Scientist: How does a helical minibinder grip a surface that mixes methionines and branched hydrocarbon side chains with charged groups? It has to cover the greasy parts without leaving polar atoms stranded. The target is a heme-degrading domain-containing protein from Paenibacillus.

Target: MIMMAATIEEVLQQERDMELDSFSAEDAFTLGMNVLEIAGKQSRGLVVSVRRNGKLLFYKAGTNTVIDQDDCIRQKTNVVNLHSHSSLYLFLKYDGDEQAYCQVNGVSSGDYALNGGCFPIKLRNAGMIGTVAVCGLTSEEEHMLCLNAISLLKRQQYKGEASSAK

Starting binder: KATKAELIKQAERAGKTTKELAARIKSLLEKLKNTSDEEDLEDLRLDLKIAIVQFDYSSDRYARLLKQIKEAN

Computed backbone of the complex, before any changes:
Amino acid sequence: MIMMAATIEEVLQQERDMELDSFSAEDAFTLGMNVLEIAGKQSRGLVVSVRRNGKLLFYKAGTNTVIDQDDCIRQKTNVVNLHSHSSLYLFLKYDGDEQAYCQVNGVSSGDYALNGGCFPIKLRNAGMIGTVAVCGLTSEEEHMLCLNAISLLKRQQYKGEASSAK
Amino acid sequence: KATKAELIKQAERAGKTTKELAARIKSLLEKLKNTSDEEDLEDLRLDLKIAIVQFDYSSDRYARLLKQIKEAN
């Protein structure tokens, strides 16, 4: 996987580019499976979570994972849910300063974390409907993993539309 | 919201990334031709799939940035 360096503006554009036309429960399962496929052997240390409207639709913990990774997932997801932007965007916006972030936003440091690895699922012209979150790699690797998994889902949805009568 | 100067910088980075991914895809295709081990083939096919996903996104982003730069004039 080629790591693409990202500025704040580039991350915002990634979020716009990954807006979907639809997001069913079957899509959430596909998205979770896409994350695991792209991670390959690294999935053994990875926890993956996909939520839609707050409901957990996909969860997988690799064989080498620990319980603290669930808390990592929760904390990053809280950031994304609060701001409707990726956790990497919020990390860049605050230059990784979690104390300043928590003070400005009036939230507990125990419930919010600034790291990449959680990405909003947005519907075109309808806003955020869910999240995909991962923990077990570096901040940038986790962000890129989410991005690539959603990008693959978009292509799978496009192929499905082209194959069926719309 | 992005200025024309910012769009040009983003386009340069996207163009460079797209070239790198094209070169990687070529390299992976050549390795596939020269590999017979099943486990190695599975790894290369995954790497190729990922590189194609990244290339598709990067090339589309590059094309959109060029269009935006034209429209900024």

Colleague: Every structure and outcome here is a computed prediction, with no binding measurements behind it. Each candidate carries mutations in the binder and is compared with the incumbent, the best design so far.

Scientist: Take I50V. In the binder's second helix, Ile50 rests against the target's Met1 and Ile38.

Colleague: It comes out ahead in the prediction and becomes the incumbent. Valine keeps both contacts with one carbon fewer, which suggests a snug hydrophobic space.

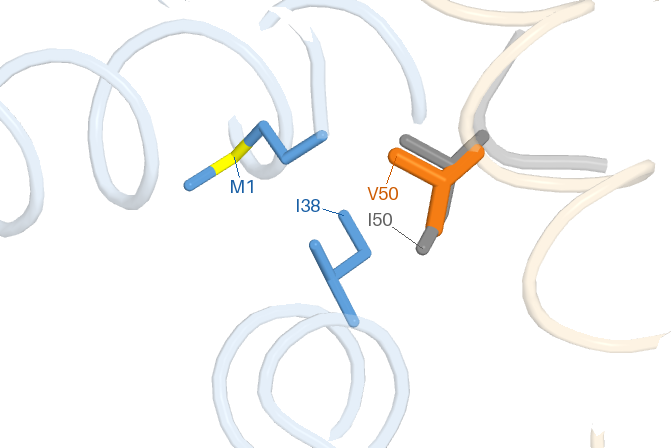
I50V beside the target's Met1 and Ile38, with the old side chain gray, the new one orange and target residues blue. These views use one predicted model apiece and draw its polar contacts as dashes; a bond that most other predictions lack is treated as absent in the text.

Scientist: What about E20K, in the first helix, where Glu20 grazes the target's Ile2?

Colleague: The prediction is about level, so glutamate stays. Lysine lies against the target's Met4, but the sign of the charge seems unimportant here.

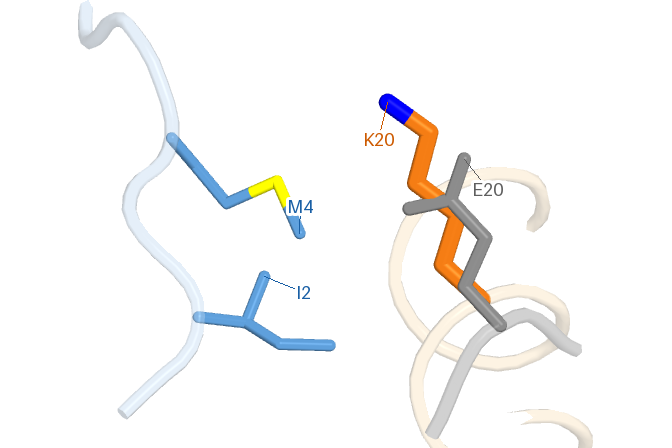
E20K with the target's Ile2 and Met4.

Scientist: And V50Y, replacing the valine that touches the target's Met1 and Ile38?

Colleague: The calculation strongly disfavors it and finds no reliable binding arrangement. If even isoleucine is a little large, an aromatic ring probably cannot fit.

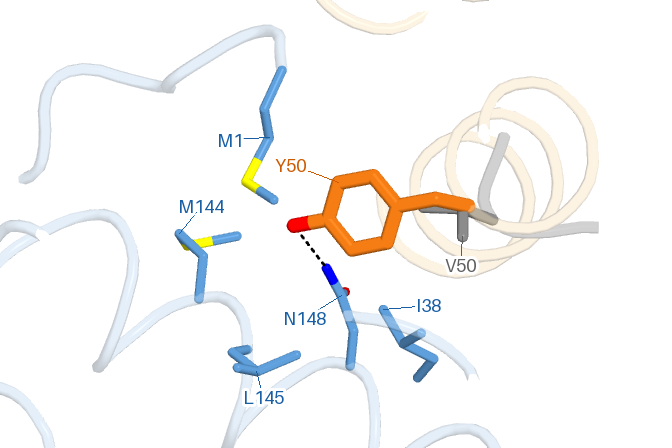
V50Y near the target's Met1, Ile38 and Met144.

Scientist: Gln54, on the second helix, contacts the target's Met1 and Ile2 and hydrogen-bonds to the Ile2 backbone. How does Q54F fare?

Colleague: It falls far behind in the prediction, with no dependable pose. Phenylalanine cannot supply that hydrogen bond, which may be what secures the target's N-terminal loop.

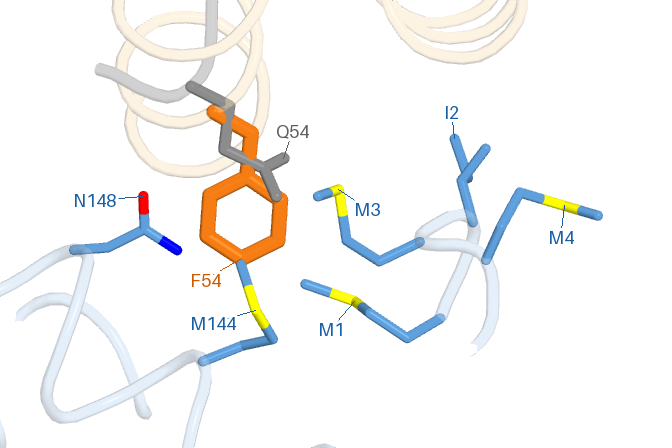
Q54F near the target's Met1, Ile2 and Asn148.

Scientist: Then L46F? Leu46, also on the second helix, brushes the target's Glu37, Ile38 and Gly40.

Colleague: That is predicted to destabilize the complex greatly, and the binder's placement becomes uncertain. A light contact need not mean spare room, and the rigid ring may crowd the target.

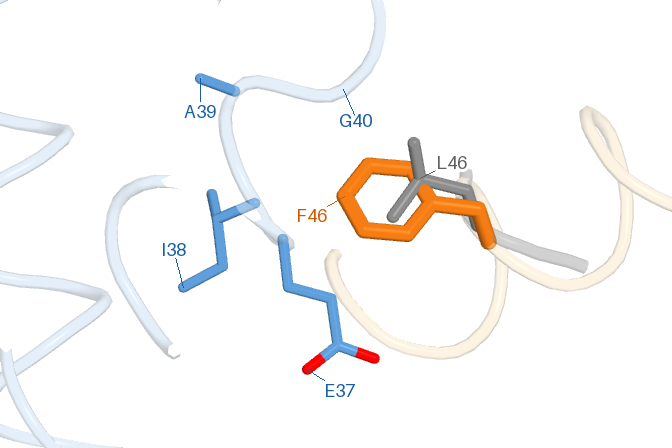
L46F laid onto the earlier pose, beside the target's Glu37, Ile38 and Gly40.

Scientist: Q10L changes a first-helix glutamine that only skims the target's Glu9.

Colleague: The calculation has no real preference, and the mutation is dropped. Leucine leans on the target's Glu9 and Glu10, but acidic neighbors presumably offer a hydrocarbon little reward.

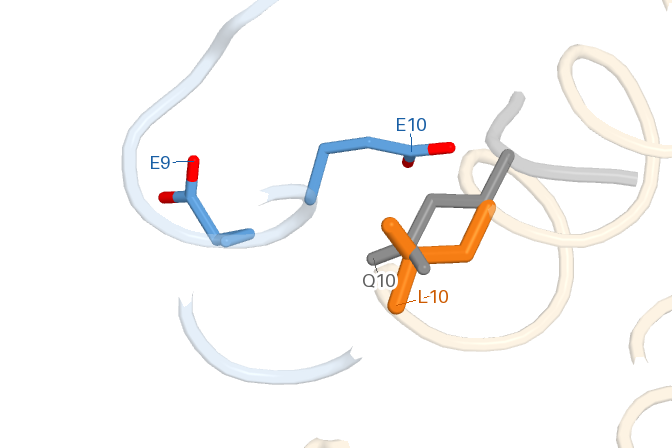
Q10L with the target's Glu9 and Glu10.

Scientist: What of A14V? Ala14, in the first helix, has no persistent contact with the target.

Colleague: It is favored by the calculation and carried forward. Valine makes no lasting contact either, so the interface doesn't explain the gain. Better packing within the binder is one possibility.

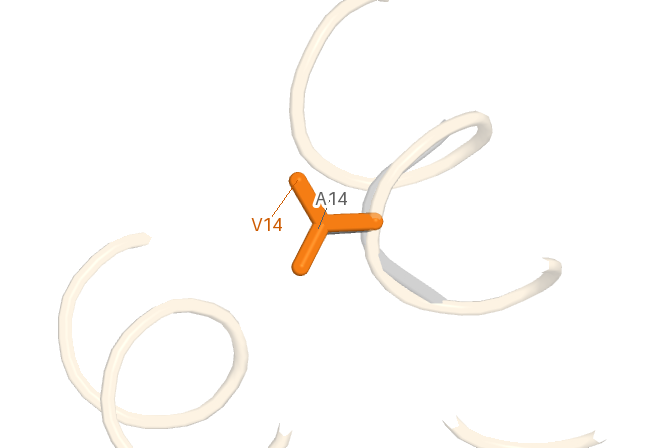
A14V, with no target residue close enough to draw.

Scientist: Suppose Glu20, still just grazing the target's Ile2, undergoes E20W.

Colleague: The candidate comes out far behind in the prediction. Tryptophan finds no stable partner. The binder's Arg13 gains contact with the target's Met4, but its Gln54 loses both the target's Met1 and the Ile2 backbone bond. The bulky ring may disturb that loop where lysine does not.

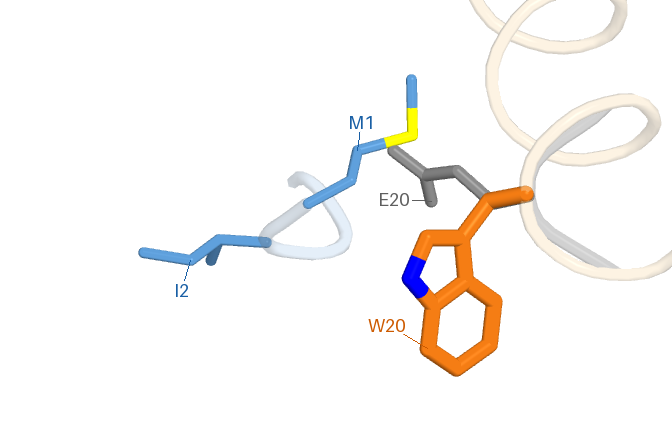
E20W near the target's Met1 and Ile2.

Scientist: Consider Y57E with R61K, on the second helix. Tyr57 lies against the target's Gln14, Asp17 and Met18, hydrogen-bonding to Asp17, while Arg61 touches the target's Gln13.

Colleague: The pair is heavily disfavored by the calculation. The binder adopts another pose, where neither new residue holds the target. Replacing a ring with an acid beside the target's Asp17 is a plausible cause, but the mutations aren't separated.

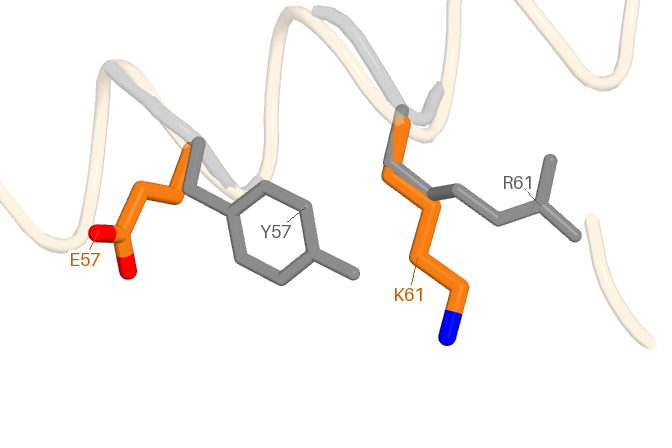
Y57E and R61K, with the old binder laid onto the new pose and no target residue close enough to draw.

Scientist: And V53I with K70A, on the same helix? Val53 meets the target's Asn148 and Leu152, while Lys70 has no regular partner there.

Colleague: Together they are predicted to stabilize the complex, giving a new incumbent. Ile53 keeps those contacts and also reaches the target's Ile38, Ala70 stays clear of the target, and the binder's Arg61 gains a salt bridge to the target's Glu10. The extra carbon may fill a hydrophobic gap, though neither mutation can be credited alone.

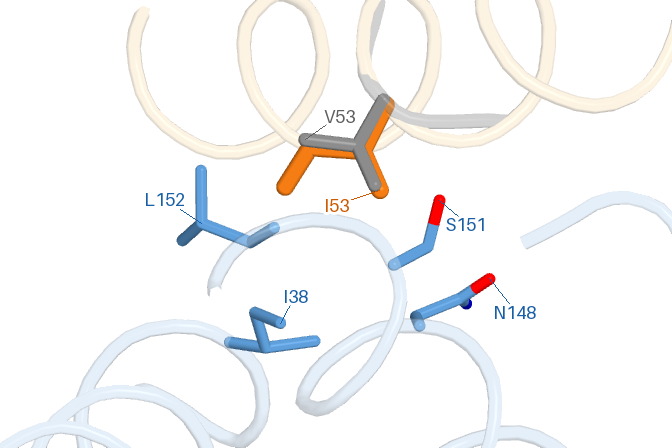
V53I among the target's Ile38, Asn148 and Leu152.

Scientist: In the first helix, Arg13 forms a salt bridge with the target's Glu10. What does R13N do?

Colleague: It leaves the predicted stability about unchanged, and arginine stays. Asparagine has no steady hold on the target, so the bridge seems dispensable, perhaps because water competes for both charges.

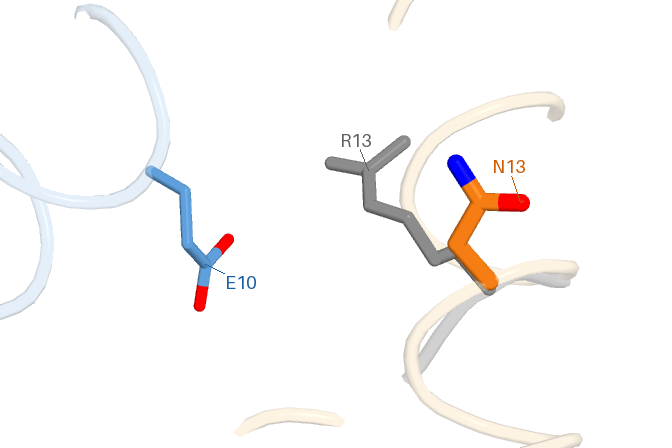
R13N with the target's Glu10.

Scientist: What about Y57H? Tyr57 now covers the target's Met4, Asp17 and Met18, and still hydrogen-bonds to Asp17.

Colleague: A large destabilization is predicted. Histidine keeps the Asp17 bond and the Met18 contact but misses Met4, and the binder's Val50 loses the target's Ile38. New contacts from the binder's Thr17 to the target's Met4, and its Asp60 to the target's Arg155, don't compensate. Tyrosine's larger ring apparently matters beyond its hydrogen bond.

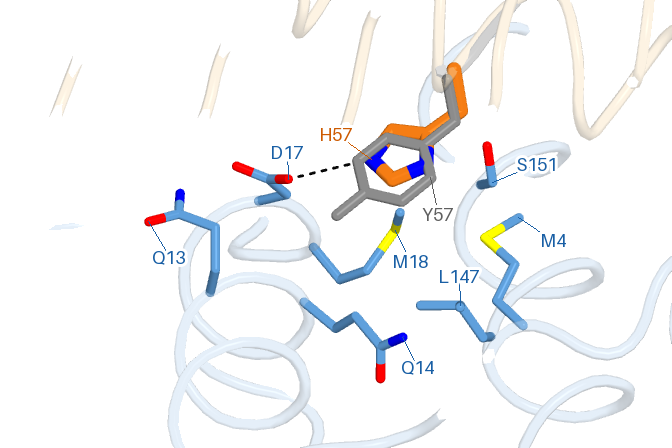
Y57H near the target's Met4, Asp17 and Met18.

Scientist: R13K and K31Q both sit in the first helix. Arg13 pairs with the target's Glu10, and Lys31 makes no sustained target contact.

Colleague: The prediction is roughly a tie, so neither is kept. Lys13 preserves the charge pairing and Gln31 remains uninvolved. The binder's Thr17 picks up the target's Met4, while its Arg61 lets go of the target's Glu10, with little net effect.

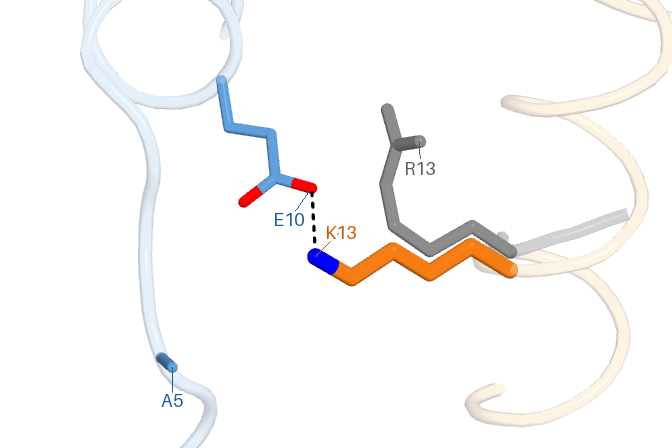
R13K with the target's Ala5 and Glu10.

Scientist: How about L46Y with Q54Y? Leu46 skirts the target's Glu37, Ile38 and Gly40. Gln54 touches the target's Met1 and bonds to its Ile2 backbone.

Colleague: They land far behind in the prediction. Tyr46 hydrogen-bonds to the backbone of all its old neighbors, but Tyr54 leaves the loop for the target's Ile38 and Asn148. The binder's Val50 also loses the target's Met1, and its Ile53 the target's Asn148. Added contacts seem unable to repay a disturbed center, though either ring could be responsible.

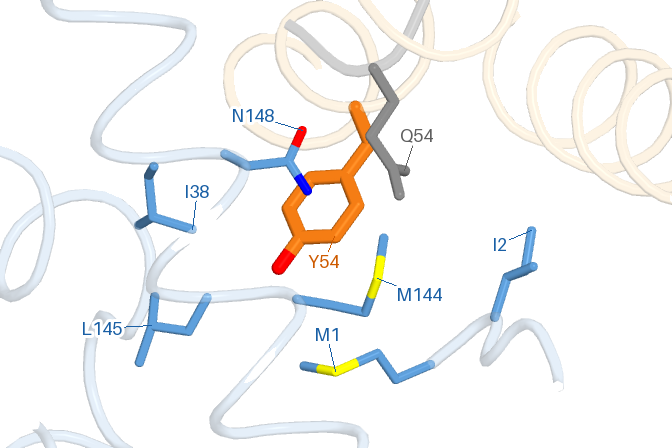
Q54Y near the target's Met1, Ile2, Ile38 and Asn148.

Scientist: And Q54R alone, at that same contact with the target's Met1 and Ile2 backbone?

Colleague: It is sharply disfavored by the calculation. Arginine merely brushes the target's Asn148, and the binder's Val50 loses the target's Met1. Arginine can donate hydrogen bonds, so polarity alone appears insufficient. Glutamine's length and neutral amide probably suit the backbone better.

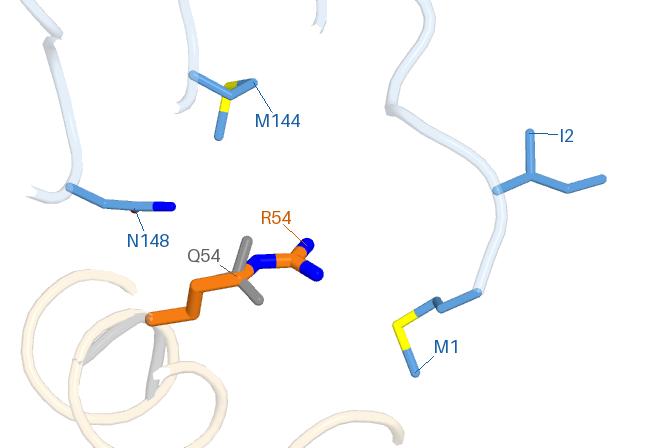
Q54R near the target's Met1, Ile2 and Asn148.

Scientist: K1G alters the binder's N-terminal loop, where Lys1 has no consistent target contact.

Colleague: It comes out even in the prediction and isn't adopted. Glycine is equally detached. The bridge from the binder's Arg61 to the target's Glu10 disappears, again suggesting that it contributes little.

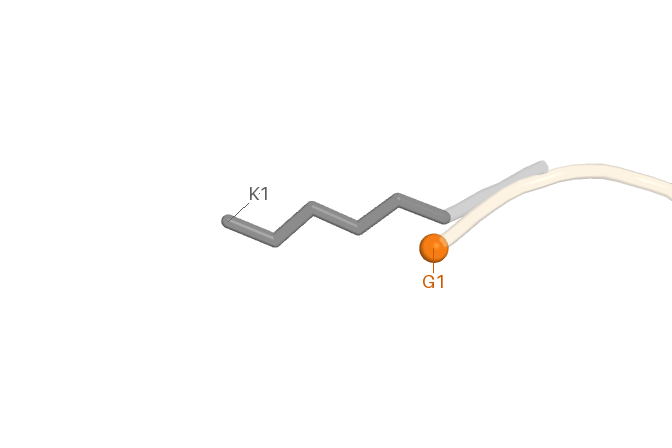
K1G, with no target residue close enough to draw.

Scientist: Lys49, on the second helix, lies along the target's Glu37 and forms a salt bridge with it. What happens with K49F?

Colleague: The calculation rates them about equally, so lysine remains. Phenylalanine touches the target's Glu37 and Leu152, and that hydrophobic contact may offset the lost charge pair.

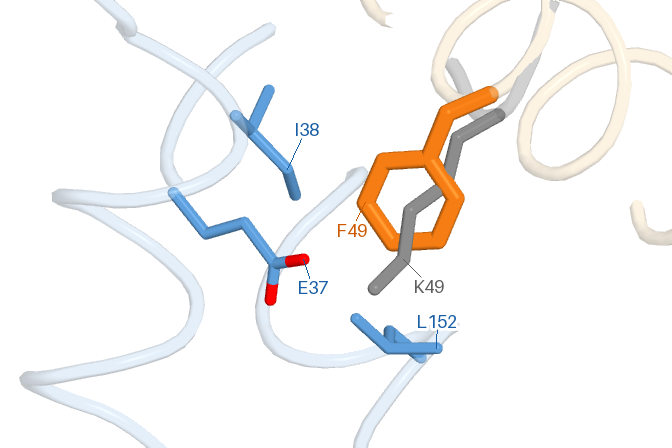
K49F with the target's Glu37, Ile38 and Leu152.

Scientist: And K49N with Q54V? Lys49 pairs with the target's Glu37, and Gln54 engages its Met1 and Ile2 backbone.

Colleague: They are predicted to destabilize the complex severely, leaving no trustworthy pose. Valine's side chain cannot hydrogen-bond, which fits the other results at position 54, but Asn49 may share the blame.

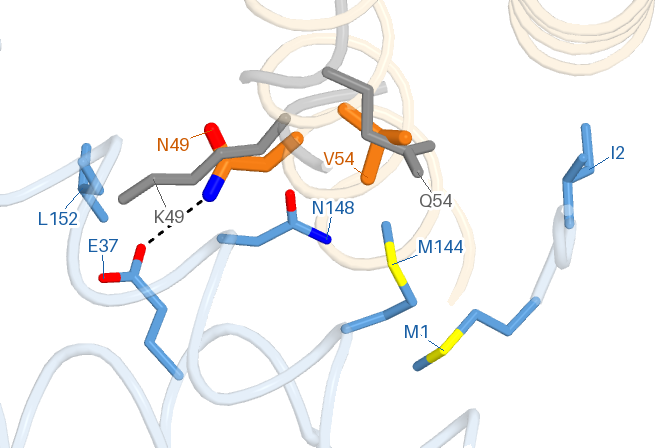
Q54V and K49N near the target's Met1, Ile2, Glu37 and Asn148.

Scientist: Which design is best overall?

Colleague: The one carrying A14V, I50V, V53I and K70A. It comes out far ahead of the start in the prediction, with a confidently modelled interface.

Final binder: KATKAELIKQAERVGKTTKELAARIKSLLEKLKNTSDEEDLEDLRLDLKVAIIQFDYSSDRYARLLKQIAEAN

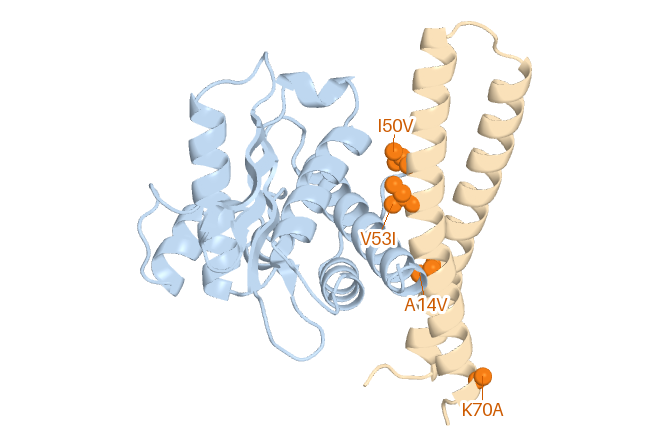
The final complex, with the target pale blue, the binder pale orange and side chains that differ from the start as orange spheres.

Scientist: So what does this target want from a binder?

Colleague: The predictions favor a closely fitted second helix. They prefer a small branched Val50 against the target's Met1 and Ile38, and Gln54 bonding to the target's Ile2 backbone. They also want Tyr57 covering the target's Met4 and Met18 while bonding to its Asp17. Ile53, against the target's Ile38 and Leu152, is favored together with Ala70, and Val14 helps without touching the target.

Salt bridges from binder positions 13, 49 and 61 look negotiable. The calculations argue against the bulky rings tried at binder positions 20, 46 and 50, against shrinking Tyr57, and against giving up the amide of Gln54.